# Side-chain replacements in a minibinder for NusG

The target is transcription termination/antitermination protein NusG: MFRWYVINTYSGHENKVKNNLEHRVQTMGQGRKVRQVVVPTEQVQEIKDGRKVSVEKRTMPGYVLVQMEMTDEAWGLVKNTPGVTGFVGSRNKPLPLSQSEVDNLLHTETPGAAQPAAGQPSGGGERPKPRAQYEIGETVKVISGPLSDFSGEIAEINDDAAKLKVLVSIFGRETPVEVGYDQVKKV

The starting binder has 86 residues: SAAAQTYMILYLFLVDLVSEAEVALDLKRKGRSKKTKKEQRAEARRFKRAYRKIRRAVRVYRRETGGAAPTLIRLLRRARRLIRAQ

The predicted pose of the binder on its target:
């Protein structure tokens, strides 16, 4: 039975892993066990020089979705692909996603797209200016949206977009969360 | 979208919680835990605190997006059962 699984990769290697995995699936005769390999992305509209430009942005850096039948051979093929660190799940079992949840992750323009999370303002919104008080390594707390009250360290500052990448962890797995300057406060 | 990012973050948090709670319970049932009773109780409180925080986050996510999120709900139920079995 085919199910969707999440694999962890080295950050920035997602497309290399996808290409390598697709190649290995064909050359090692596992095309019947691995159906799709998808790097989760979304299209983000930006205005550059007065032109509306659609830019593809990864939604989960360091993770790749694989639709596959979970056999020992297919598991081994995926696990041994260069750049793969493992399957997301318990130590005993990878935990699959449902098809509907994968569809939601891969969809960026639906009727639900009119329900943006806080911090996705259109071009008329106010953005706070970059301030010296935000530095890499500082601990901040998210103050809006579903992830309100989660805390983490700033790993990246993008002044051009007025965005921070905050590493939030519950049990040692650091998960990057992209937030606007107005969605966090110093702790 | 911010909704898709939030969904995956909540999914990963729940996978981590379930995995940690499963390991702790398995070690305890097999008599291989190296933790004191005090440390086990502190760990159980940490699991419960994480569970409540993630549950609230999932509730807000579903309210704001209108999404059903059946896997997140299933993982929440699994986490609750594991925490109560501690």

Binder helix 1 runs between two largely hydrophobic patches, one around target V88 and L105, the other around target L147 and I170. Helix 2 lies along target P146, F150 and F171, while helix 3 begins beside target E101.

All structures and outcomes here are computed predictions, not laboratory measurements. Each design is compared with the baseline, the best design so far. Residues belong to the binder unless marked as the target's.

## Helices 2 and 3 and their connecting loop

Problem 1. Explain what R46P with L75G does to binding.

Solution. The pair leaves predicted binding about unchanged. Proline gives up most of arginine's packing against target F171, and position 75 only grazes target L95 before and after. Neither original side chain appears essential. The starting design remains the baseline.

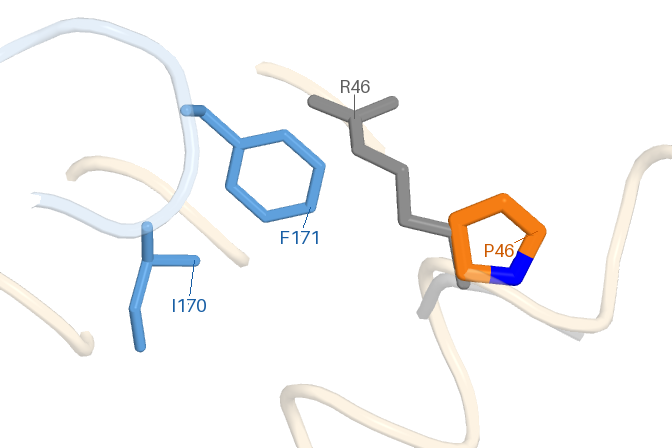
R46P beside target I170 and F171, with the old side chain gray, the new one orange and target residues blue. Here and below, any dashes link polar atoms that lie close in one sampled model; some don't hold up in repeat predictions, and the text doesn't count them.

Problem 2. Does G67Q leave binding unchanged?

Solution. No, predicted binding goes up. The loop glycine has no lasting target contact, whereas glutamine rests against target N104 and hydrogen-bonds to it, plausibly extending the interface. Q5 also gains a hydrogen bond to the backbone of target E178. G67Q joins the baseline.

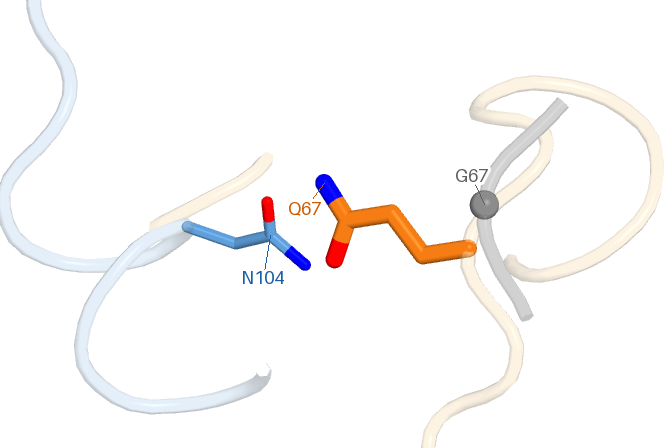
G67Q beside target N104.

Problem 3. Should I prioritize Q67R when choosing which binders to make?

Solution. There is no particular reason to, as expected binding is similar. Arginine still lies against target N104 but loses the hydrogen bond, suggesting that reaching this residue matters more than bonding to it. Q67 stays.

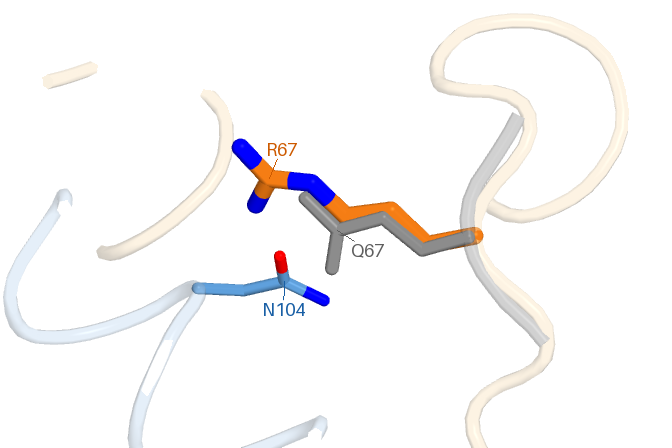
Q67R beside target N104.

Problem 4. Would V60F strengthen the binder's grip?

Solution. No, modelled binding stays roughly where it is. The larger ring on helix 2 covers target G145 as well as P146, but Y61 loses its contact with target P146, perhaps cancelling the gain. V60 stays.

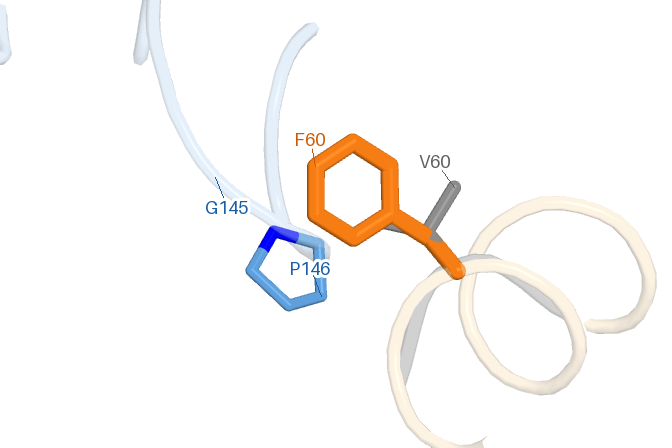
V60F beside target G145 and P146.

Problem 5. Evaluate the effect of L72K on affinity.

Solution. Predicted affinity decreases sharply. L72, on helix 3, hardly meets target E101, and the lysine design cannot be placed reliably on the target, so contacts do not explain the loss. Leucine may support the binder's own packing, which a charge could disrupt. L72 stays.

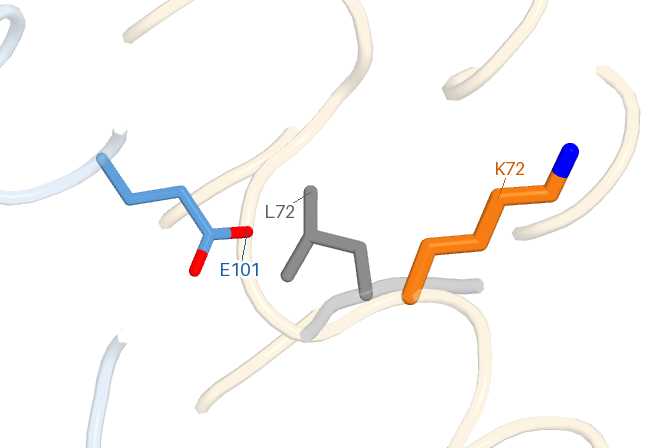
L72K, overlaid on the baseline's pose, near target E101.

Problem 6. Does R46M with R74D favor binding or disfavor it?

Solution. Neither, the prediction suggests. Methionine settles against target F171, which R46 only brushes in this baseline, while aspartate on helix 3 loses a marginal contact with target P96. Neither replacement is kept.

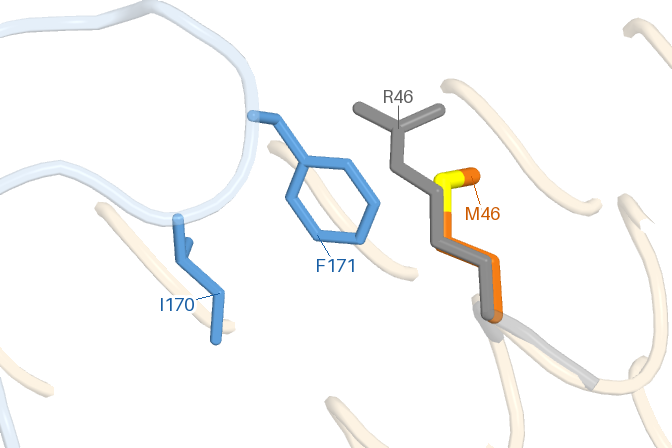
R46M beside target I170 and F171.

Problem 7. Explain what E64Y with P70T does to binding.

Solution. The pair impairs predicted binding. Tyrosine lies against target G145 and P146, which glutamate scarcely reaches. Threonine exchanges proline's packing against target E101 for a backbone hydrogen bond. Losing a rigid proline at the start of helix 3 may be costly, but either replacement could be responsible. Both are set aside.

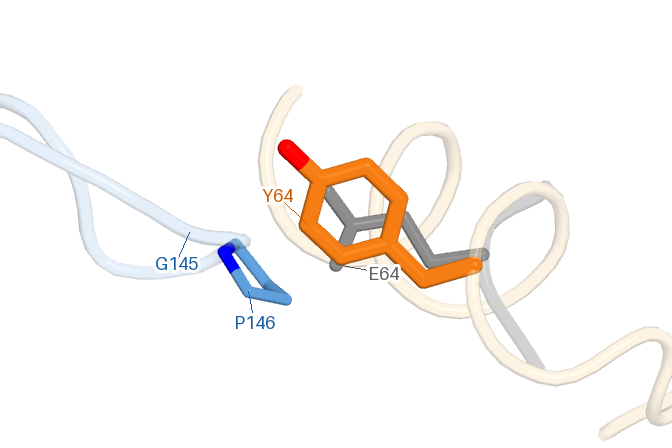
E64Y beside target G145 and P146.

Problem 8. Does F47L leave binding unchanged?

Solution. Yes, computed binding is essentially unchanged. Both side chains meet target F171 from helix 2, so a hydrophobic residue without a ring seems sufficient. The baseline keeps F47.

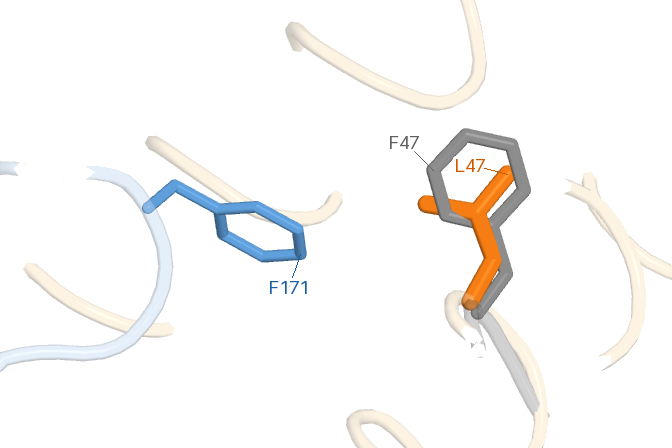
F47L beside target F171.

## Helices 1 and 2 across the hydrophobic patches

Problem 9. Should I prioritize a design with Y11F and F13G?

Solution. Yes, predicted binding rises. On helix 1, F11 loses tyrosine's hydrogen bond to the backbone of target L95 but packs against that residue, while retaining target V6, V88 and L97, a nonpolar setting suited to phenylalanine. G13 gives up the ring's packing against target F150, V168, S169 and I170.

Meanwhile, T6 gains contact with target L147 and I9 with target I170, though Q5 loses its bond to target E178. Removing bulk may let the helix settle differently, but neither replacement is tested alone. Both join G67Q in the baseline.

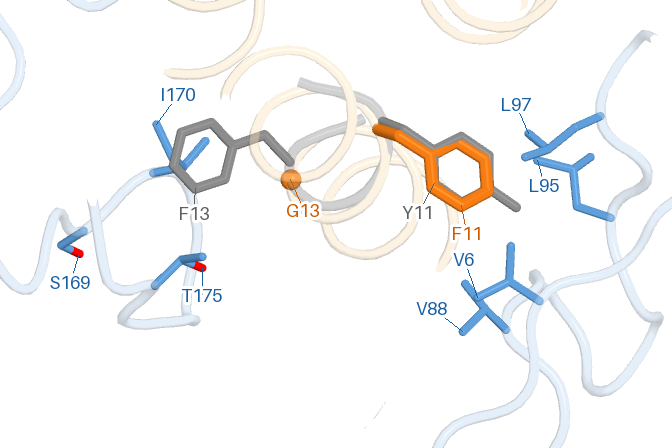
Y11F and F13G among target V6, V88, L95, L97, S169, I170 and T175.

Problem 10. Would R56M with E64M tighten the grip?

Solution. No, expected binding holds about level. On helix 2, M56 loses arginine's faint contact with target S148, and M64 rests on target P146 as glutamate does in this baseline. The added hydrophobicity finds no new partner, and neither replacement is kept.

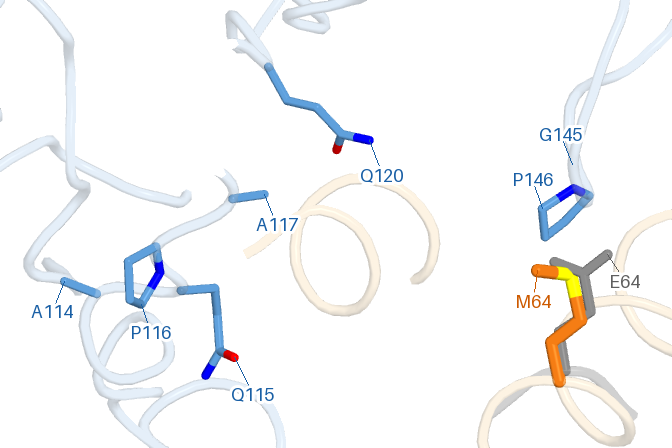
E64M with target G145, P146 and nearby residues including P116 and Q120.

Problem 11. Evaluate the effect of A3V with I9W on affinity.

Solution. There is no discernible effect on predicted affinity. Position 3 makes no steady contact either way. Tryptophan keeps target T175 and loses isoleucine's contacts with target L147, I170 and V177, but adds packing and a backbone hydrogen bond at target P176. These changes may offset each other, and the baseline stands.

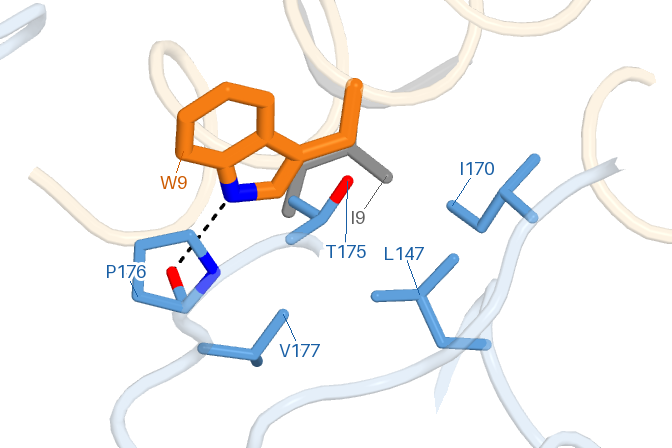
I9W among target L147, I170, T175, P176 and V177.

Problem 12. Does A50G with K53Q favor binding or disfavor it?

Solution. Neither, as modelled. On helix 2, glycine loses most of alanine's contact with target F171. Glutamine keeps target F150 but drops lysine's packing and hydrogen bond at target D149. The losses appear tolerable, but the pair is not kept.

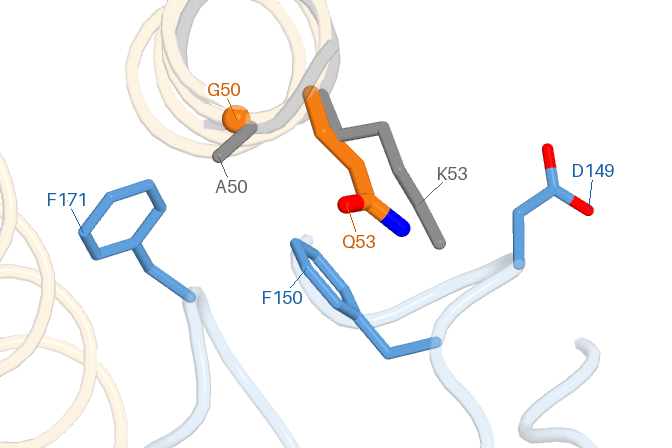
K53Q and A50G beside target D149, F150 and F171.

Problem 13. Explain what K53Q alone does to binding.

Solution. It leaves computed binding much the same. Here glutamine, like lysine, touches target F150 and hydrogen-bonds to the backbone of target D149, though packing against that aspartate is lost. A positive charge seems unnecessary. The baseline is unchanged.

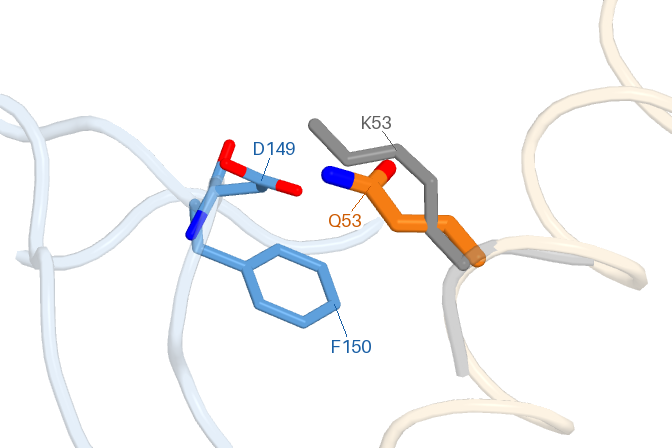
K53Q beside target D149 and F150.

Problem 14. Does L12A leave binding unchanged?

Solution. No, predicted binding goes down. Leucine reaches from helix 1 to target Y63, V88 and R173, whereas alanine only skims target Y63 and R173. Contacts of V15 with target G89 and E22 with target R91 also disappear. A methyl group probably leaves this part of the interface underfilled, so L12 stays.

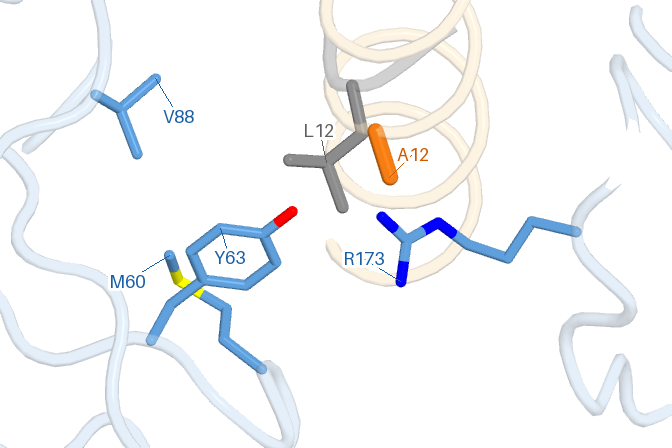
L12A among target M60, Y63, V88 and R173.

Problem 15. Should I prioritize F11A with E20K?

Solution. Not especially, since expected binding is about the same. Alanine loses the ring's contacts with target V6, V88, L95 and L97, while position 20 meets target F171 with either charge. T71 gains contact with target L95, but the contacts do not readily explain why so much lost packing is tolerated. Neither replacement is kept.

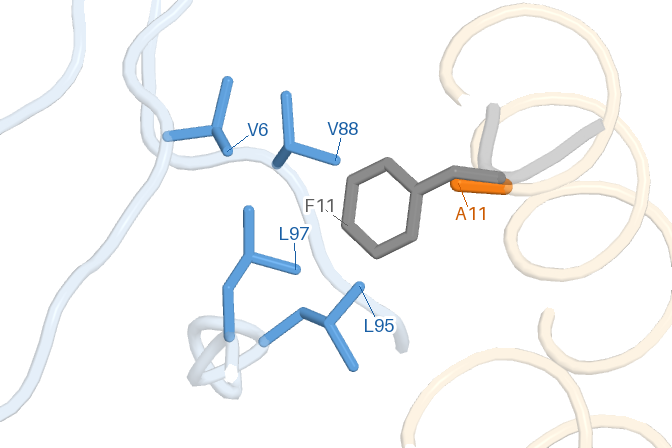
F11A among target V6, V88, L95 and L97.

Problem 16. Would I9A with K53Q strengthen the grip?

Solution. Yes, the pair strengthens predicted binding. Of isoleucine's contacts with target L147, I170, T175 and V177, alanine keeps only target T175. Q53 retains the bond to target D149 and the contact with target F150. Elsewhere, Q5 gains packing with target V177 and regains its bond to the backbone of target E178, and A57 meets target F150.

Because K53Q alone is neutral, the gain points to I9A, at least alongside Q53. The small side chain may let its neighbors approach the target more closely. Both replacements are kept.

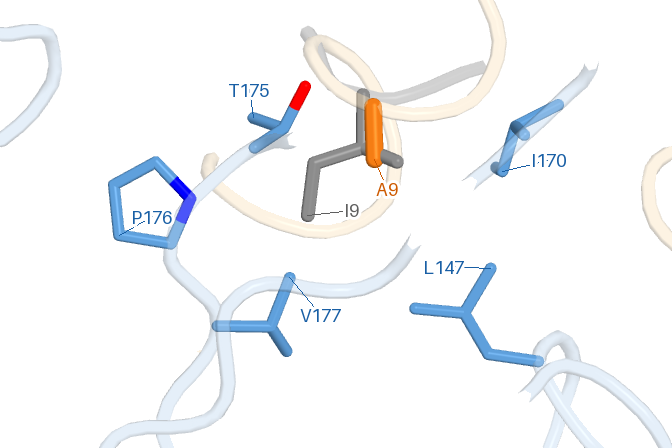
I9A among target L147, I170, T175, P176 and V177.

## The whole interface

The best design carries I9A, Y11F, F13G, K53Q and G67Q: SAAAQTYMALFLGLVDLVSEAEVALDLKRKGRSKKTKKEQRAEARRFKRAYRQIRRAVRVYRRETGQAAPTLIRLLRRARRLIRAQ

It ranks far above the starting design in predicted binding, and its interface is modelled with confidence.

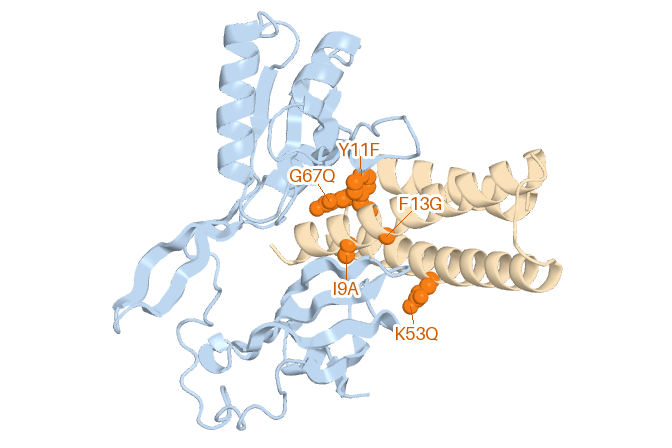
The final complex, with the target pale blue, the binder pale orange and side chains that differ from the start as orange spheres.

The predictions favor a helix 1 with substantial hydrophobic side chains toward target Y63 and V88, especially L12, and small ones at positions 9 and 13, toward target I170 and T175. The evidence for those small residues, and for F11, comes from paired replacements. In the loop, they favor a long polar residue at 67, glutamine or arginine, that reaches target N104.

The modelled interface also rests on M8 against target M60 and L105, hydrogen bonds from Y7 and T71 to target E101, and a salt bridge from D16 to target R173, although no design varies these positions. Helix 2 covers target P146, F150 and F171 and tolerates varied side chains, with no evident reward for extra bulk.

The predictions argue against shrinking L12 to alanine, combining E64Y with P70T and, most strongly, placing lysine at position 72.